Designing an antibody Fv against a Sphingobacterium DUF4286 family protein

Target sequence: MFLYNVSIIMEDTAHDSLLSWIKGHIQRHEAHDIKLLKMLDTPHEGQTYCLQVLVSNQDEIVKFQQEVLQEIQTLLGAEYAEKAFIFDSTMQYIDQV

Starting antibody: VH: QVQLVQSGAEVKKPGSSVKVSCKASGGTISNDPVSWVRQAPGQGLEWMGWIIPIYGVSNYAQKFQGRVIITADESSNTAYMELNSLKSEDTAVYYCAKGEPTESGGGFPDFNPLLEIWGQGTMVTVSS VL: DIVLTQTPLSLPVSLGDQASISCRSSQSEVGSNGDNRFHWYLQKPGQSPKLLIYKASDRASGVPDRFSGSGSGTDFTLKISRVEAEDLGVYFCSQRRGFFFFTFGAGTKLELK

Structure prediction before any mutation:
């Protein structure tokens, strides 16, 4: 069981428009069960939001990247190149004691 | 104290490529932006692009889009700048630069946006 | 694109003189936290650039108090109250845009008369 996380860092001047678009984009992809989180107390300028999905394997990550993430990357490059950037991380759930 | 040490001077022919290395000591490059800045002889400073090595996220000045590739190798604590299709106008000293490291909290990056630490520079000469 | 215009391009001085360097930006860049994205660098002969002033007015570590930066909006000034020999070199203004995009002024050469 893995948590696939996509961090989107945006300047405050881009915040309202980009966040509004992201919320609509998530709603259009409801089947992926995407969680939207805001990071609190970040040490850097701007705001950071996370899109998170639970996945079982790499193929599910690739599918999410193709169906959801690619359009986000296209939007950022076209309209937010200097004002937002994106990176991902994959975390594995560790058995609890 | 973080220090940046760059690869040695290079002489290149027009149309070839150059790859300059920037190795850090006294700290990691992984969590902060590393920028590349060049200076043609007797000229000012020109920013080329940046990378955040741990994420492999890079961005470039529009002038260099399609010709520059900025990469990093975390295992060697080294950033790289590759400039393709060299022209005589690319003759310059190439610098890497970054901010002083700040504490990373909770596994999230802390981006120091300043250019506080500079490499010694790498002279690239493009001539026939 | 941001354009930074430095004046003068050359500033001849005697040691002990007061010096003043101006930089005008084509647009203002201020972070949401109010931090100015304007900086000054010094490049001494044969050396890499060195950060001198950040956020328009804050001195970088190890920079003597004879250096002061001022300004807001689009007009910025660097002053040296008493020029010393180690202050000679080229001064660059710089402005950050967005996430880590930088523009530099053409430079002002501080040199002996």
């Amino acid at each position: 069981m893995f948590l696939y996380n996509v961090s989107i860092i945006m300047e405050d001047t881009a915040h309202d428009s980009l966040l509004s678009w992201i919320k609509g984009h998530i709603q259009r992809h409801e089947a992926h069960d995407i969680k939207l989180l805001k990071m609190l107390d970040t040490p850097h300028e701007g705001q950071t939001y996370c899109l998170q999905v639970l996945v079982s394997n790499q193929d599910e990550i690739v599918k999410f990247q193709q169906e959801v993430l690619q359009e986000i990357q296209t939007l950022l490059g076209a309209e937010y190149a200097e004002k937002a950037f994106i990176f991902d991380s994959t975390m594995q759930y560790i058995d609890q004691v | 104290q973080v220090q940046l040490v760059q690869s040695g001077a290079e002489v290149k022919k027009p149309g070839s490529s150059v790859k300059v290395s920037c190795k850090a000591s006294g700290g990691t490059i992984s969590n902060d932006p590393v920028s590349w800045v060049r200076q043609a002889p007797g000229q000012g400073l020109e920013w080329m692009g940046w990378i955040i090595p741990i994420y492999g996220v890079s961005n470039y000045a529009q002038k260099f889009q399609g010709r520059v590739i900025i990469t990093a190798d975390e295992s060697s604590n080294t950033a790289y700048m590759e400039l393709n299709s060299l022209k005589s106008e690319d003759t310059a000293v190439y610098y890497c630069a970054k901010g002083e490291p700040t504490e990373s909290g909770g596994g999230f990056p802390d981006f120091n946006p300043l250019l506080e630490i500079w490499g010694q520079g790498t002279m690239v000469t493009v001539s026939s | 694109d941001i354009v930074l215009t430095q004046t003068p391009l050359s500033l001849p001085v005697s040691l002990g003189d007061q010096a003043s360097i101006s930089c005008r930006s084509s647009q203002s860049e201020v972070g949401s936290n109010g931090d100015n994205r304007f900086h000054w660098y010094l490049q001494k002969p044969g050396q890499s650039p060195k950060l001198l002033i950040y956020k328009a007015s804050d001195r970088a570590s190890g920079v003597p108090d004879r250096f002061s930066g001022s300004g807001s909006g689009t007009d910025f000034t660097l002053k040296i109250s008493r020029v010393e020999a180690e202050d000679l070199g080229v001064y660059f203004c710089s402005q950050r845009r967005g996430f880590f995009f930088f523009t530099f002024g053409a430079g002002t050469k501080l040199e002996l008369k």

The site combines target strand residues, including I9, F85 and F87, with the loop from M39 to E45 and the acidic side chains E11, D12 and E82. Antibody residues carry H: for the heavy chain or L: for the light, target residues have no prefix, and numbering is sequential along each chain. All structures and binding effects here come from computation rather than measurement.

Problem: In the starting design, L:F100 rests on F85 and L:F101 on E82. What do L:F100I and L:F101N together do to binding?

Solution: They greatly impair predicted binding, and the antibody cannot be placed reliably. One or both rings may support CDR-L3, but their effects cannot be separated here.

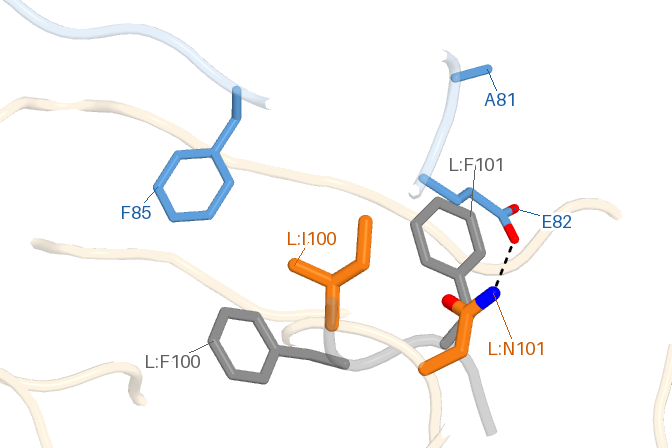
L:F100I and L:F101N near A81, E82 and F85, with old side chains gray, new ones orange and target residues blue. These views use one predicted model apiece and draw its polar contacts as dashes; the description keeps to bonds found in a majority of the models.

Problem: H:Y55, in CDR-H2, lies against F87. Is H:Y55D neutral as far as binding goes?

Solution: No, it is predicted to be very detrimental. No dependable pose emerges, but a short, charged aspartate is probably a poor partner for a nonpolar ring.

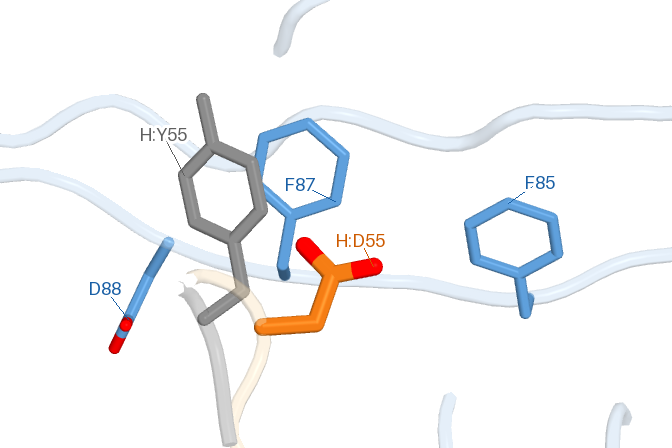
H:Y55D, overlaid on the earlier pose, with F85, F87 and D88.

Problem: H:Y55 touches F87, while L:F102 in CDR-L3 has no steady target contact. Does the mutant with H:Y55F and L:F102Y lose affinity?

Solution: No, it gains predicted affinity and becomes the running best. H:F55 still meets F87, and L:Y102 finds no lasting partner. The hydroxyl of H:Y55 seems dispensable, but the contacts do not reveal which change helps.

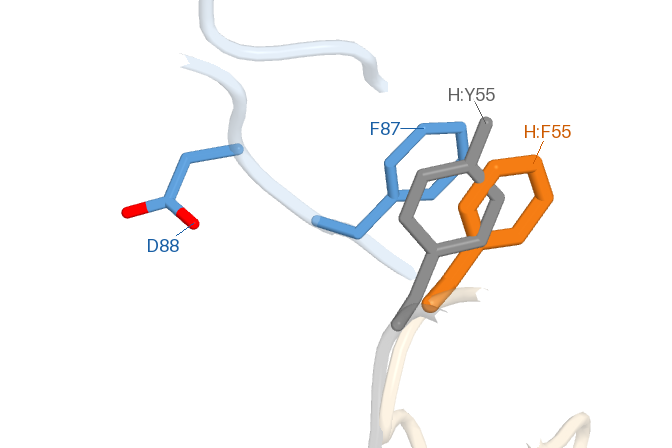
H:Y55F beside F87 and D88.

Problem: H:D110, in CDR-H3, sits against P43. What does H:D110A do to binding?

Solution: It enhances predicted binding and is carried forward. Alanine keeps the P43 contact, so the benefit may come from shedding a negative charge near an acidic target loop.

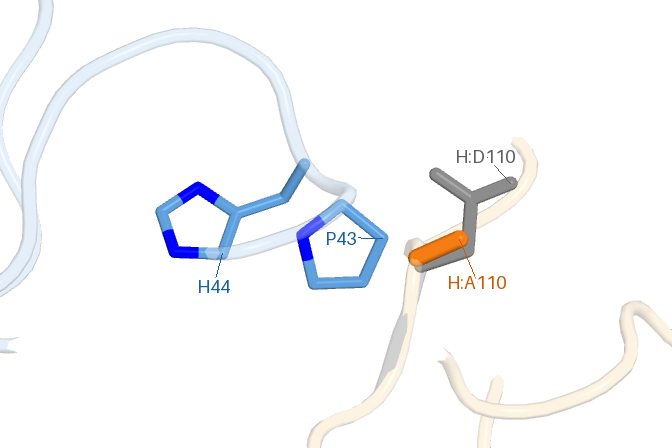
H:D110A beside P43 and H44.

Problem: H:G105 in CDR-H3 grazes P43. L:F99 in CDR-L3 nestles among I9, M10, E11, K83, A84 and F85, with a backbone-to-backbone hydrogen bond to E82. Is combining H:G105R and L:F99H neutral?

Solution: No, modelled binding suffers greatly. H:R105 forms a salt bridge with D41, hydrogen bonds to the D41 and T42 backbones, and presses on P43. L:H99 keeps the E82 bond and adds one to E11, but loses K83 and A84. A polar ring in the phenylalanine's place may cost more than the new bonds repay, though the arginine could also be responsible.

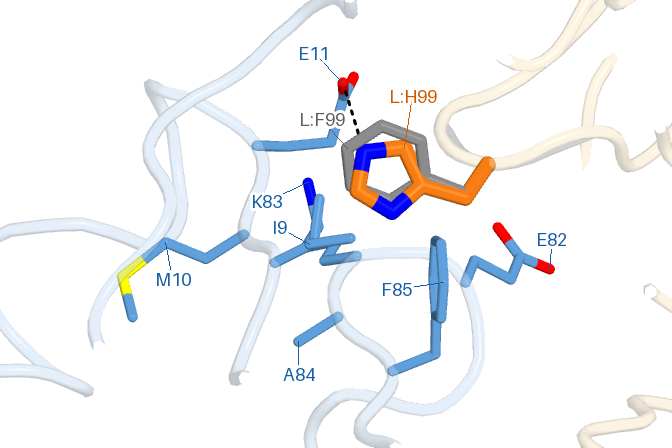
L:F99H among I9 to E11 and E82 to F85.

Problem: In the running best, L:F101 covers A81 and E82. Does the L:F101H mutant lose affinity?

Solution: Yes, predicted affinity falls. Histidine retains E82 but not A81, suggesting that the larger, less polar ring fits this loop better.

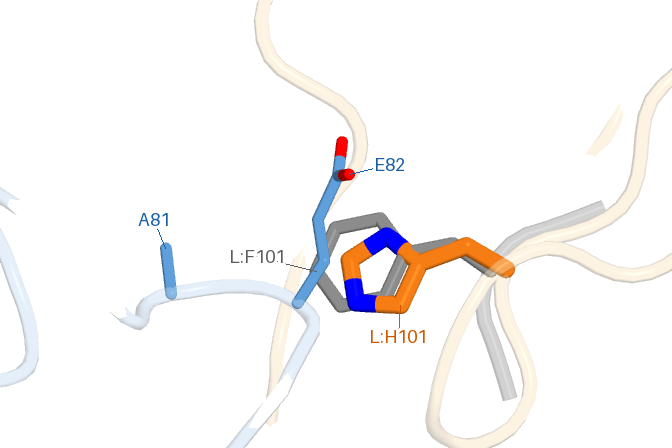
L:F101H beside A81 and E82.

Problem: H:F108, in CDR-H3, contacts M39, H44 and F87. What does H:F108L do to binding?

Solution: It leaves predicted binding about the same, and the running best keeps phenylalanine. Leucine holds M39 and H44 and trades F87 for T48, so an aromatic ring appears unnecessary.

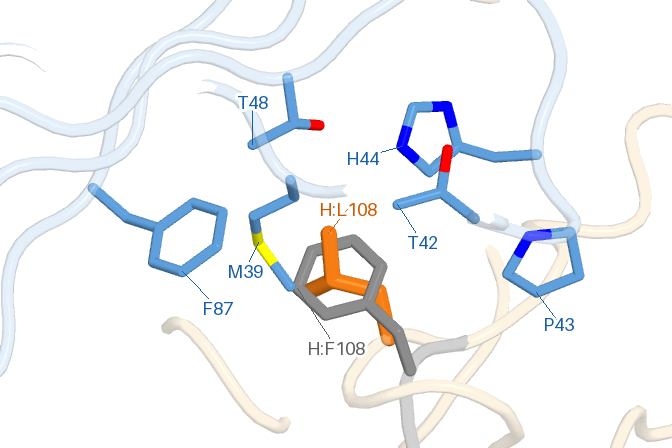
H:F108L with M39, H44, T48 and F87.

Problem: H:F111, also in CDR-H3, leans on H44 and F85. Is H:F111D a neutral change?

Solution: No, it is computed to be highly detrimental. Aspartate only brushes H44, and the antibody shifts, parting H:I52 from F85 and H:A110 from P43. The phenylalanine probably steadies the pose through ring packing that a carboxylate cannot supply.

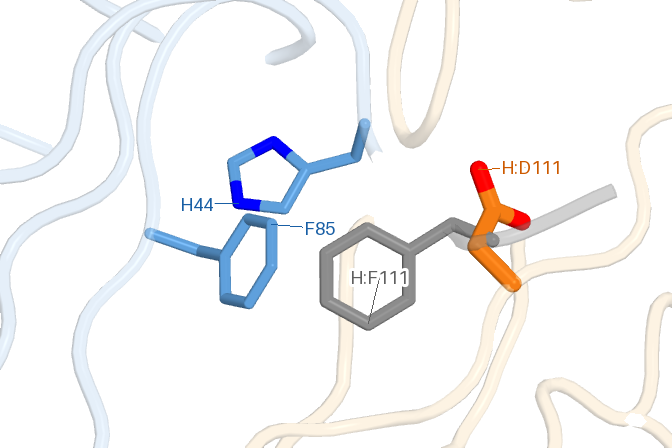
H:F111D beside H44 and F85.

Problem: L:R37 in CDR-L1 forms salt bridges with E11 and E45, while L:G98 in CDR-L3 skims E11 and E82. Does the mutant with L:R37H and L:G98S lose affinity?

Solution: Yes, predicted affinity drops sharply, and the pose becomes uncertain. Histidine, shorter and mostly uncharged, is unlikely to preserve the salt bridges. Replacing glycine may also strain CDR-L3.

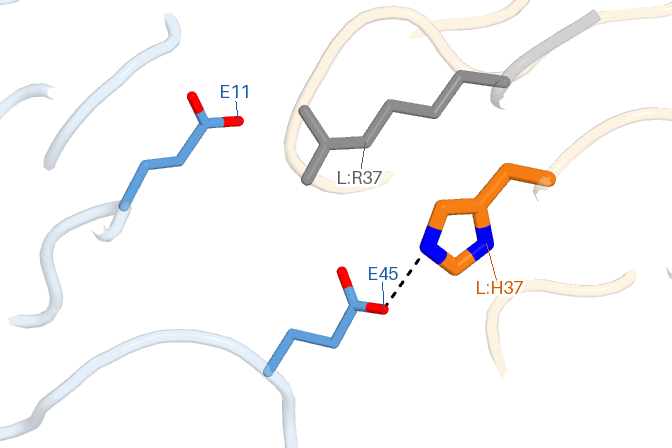
L:R37H beside E11 and E45.

Problem: L:F99 spans I9 to E11 and K83 to F85, with its backbone bonded to E82. What does L:F99V do to binding?

Solution: It severely impairs modelled binding. Valine reaches only E11 and F85, the E82 bond disappears, and L:S32 loses its hydrogen bond to D12. Valine is nonpolar but seems too small to fill this space.

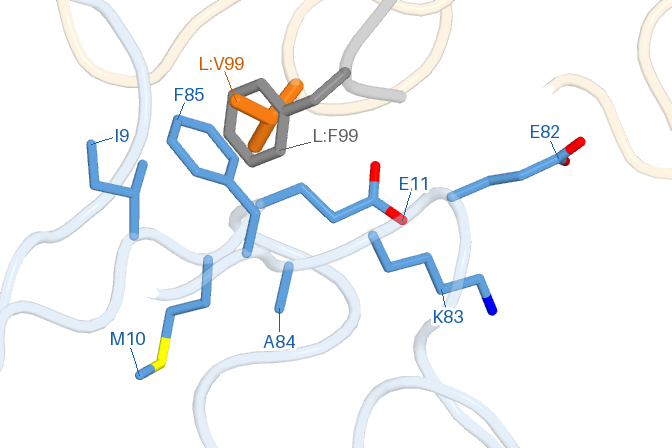
L:F99V among I9 to E11 and E82 to F85.

Problem: H:W50, in CDR-H2, presses against F85. Is H:W50Y neutral for binding?

Solution: No, the predicted damage is large. Tyrosine leaves F85 and scarcely reaches A81. The antibody moves, separating H:V57 from F85 and breaking the hydrogen bond from H:N59 to the A81 backbone. Tryptophan's broader ring system probably matters.

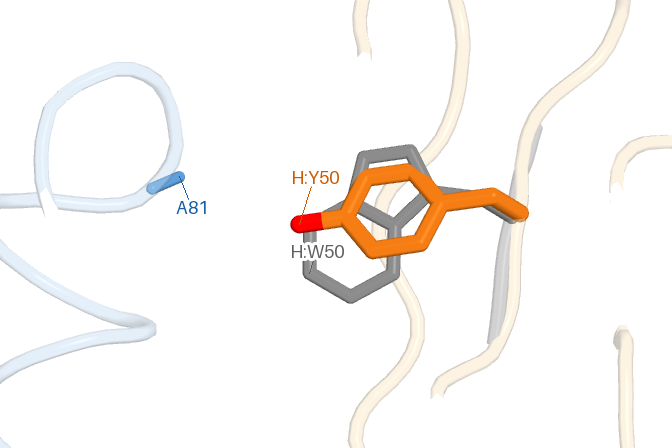
H:W50Y near A81, with the earlier antibody overlaid on the new pose.

Problem: L:R96 in CDR-L3 forms a salt bridge with E45, and L:F99 fills the space between I9 and F85. Does the mutant with L:R96D and L:F99L lose affinity?

Solution: Yes, it is predicted to lose a great deal. The pose shifts, L:D96 has no stable contact, and L:L99 retains only F85. Repulsion from E45 and reduced packing could both contribute.

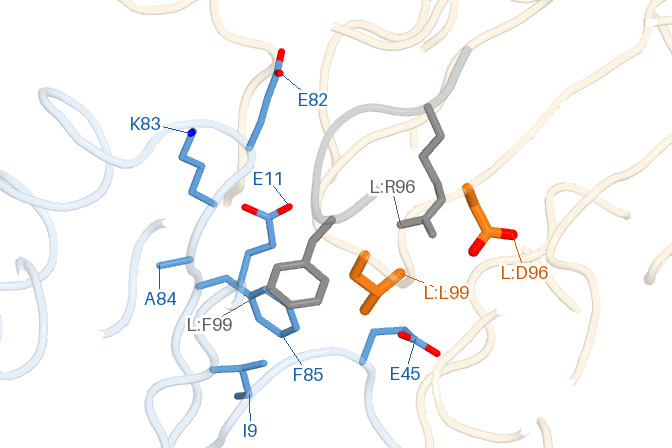
L:F99L and L:R96D with I9, E11, E45 and E82 to F85.

Problem: H:V57 in CDR-H2 touches F85, and L:R37 pairs with E11 and E45. What do H:V57I and L:R37M do to binding?

Solution: They strongly impair predicted binding. Isoleucine reaches F87 as well as F85, but methionine merely grazes E45, and hydrogen bonds to A81 and D12 vanish elsewhere. The missing salt bridges are the likelier cause, although neither change is tested alone.

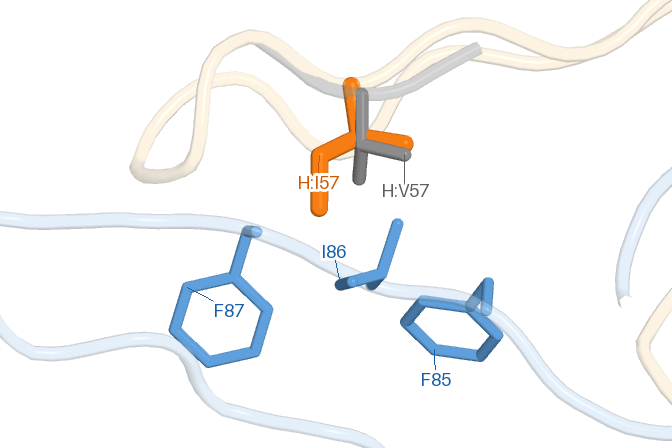
H:V57I beside F85, I86 and F87.

Problem: H:F108 still lies against M39, H44 and F87. Is H:F108M a neutral change?

Solution: No, it benefits predicted binding and joins the running best. Methionine keeps those partners and adds I9, T42 and T48. Its flexible, unbranched chain probably follows this surface more closely than a rigid ring or branched leucine can.

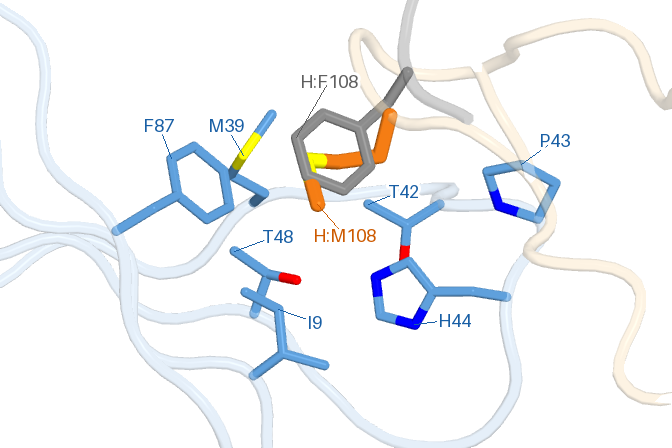
H:F108M with I9, M39, T42, H44, T48 and F87.

Problem: H:A110 rests on P43, and L:R96 pairs with E45. Does the mutant with H:A110T and L:R96N lose affinity?

Solution: Yes, computed affinity falls steeply, with no trustworthy pose to inspect. Asparagine cannot form the E45 salt bridge and threonine might crowd P43, so either could be responsible.

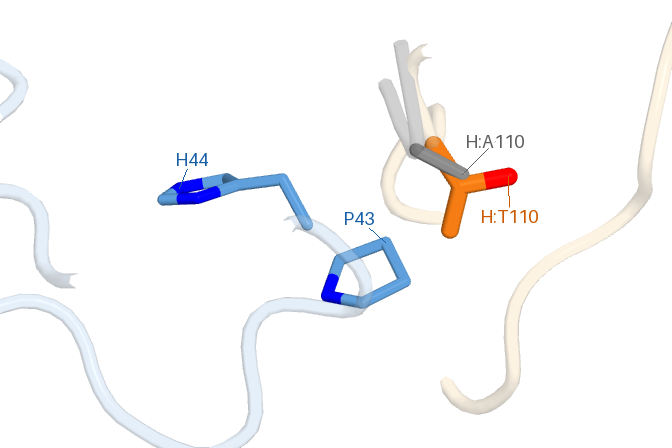
H:A110T, overlaid on the earlier pose, with P43 and H44.

The best design overall carries H:Y55F, H:F108M, H:D110A and L:F102Y. Its interface is confidently modelled, and it is predicted to bind far better than the starting antibody.

Final antibody: VH: QVQLVQSGAEVKKPGSSVKVSCKASGGTISNDPVSWVRQAPGQGLEWMGWIIPIFGVSNYAQKFQGRVIITADESSNTAYMELNSLKSEDTAVYYCAKGEPTESGGGMPAFNPLLEIWGQGTMVTVSS VL: DIVLTQTPLSLPVSLGDQASISCRSSQSEVGSNGDNRFHWYLQKPGQSPKLLIYKASDRASGVPDRFSGSGSGTDFTLKISRVEAEDLGVYFCSQRRGFFFYTFGAGTKLELK

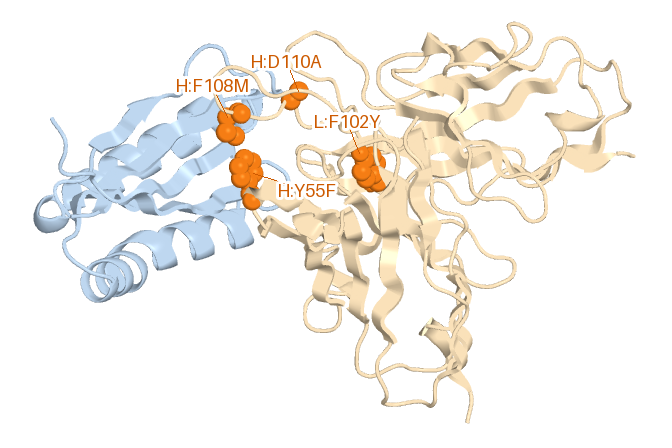
The whole final complex, with the target pale blue, the antibody pale orange and side chains that differ from the start as orange spheres.

What does this target want from a binder? The predictions favor nonpolar cover for F85 and F87, with tryptophan at H:50 and phenylalanine at H:55 and H:111. They also favor large nonpolar rings at L:99, between I9 and F85, and at L:101, over A81 and E82. Along the loop from M39 to H44, they prefer flexible methionine at H:108 and small, uncharged alanine at H:110.

For the acidic E11 and E45, the predictions favor keeping L:R37 and L:R96, although that evidence comes only from paired changes. They argue against aspartate facing the target's rings, and against shrinking H:W50, L:F99 or L:F101. Extra contacts elsewhere do not rescue predicted binding in the mutants that give up L:F99 or L:R37.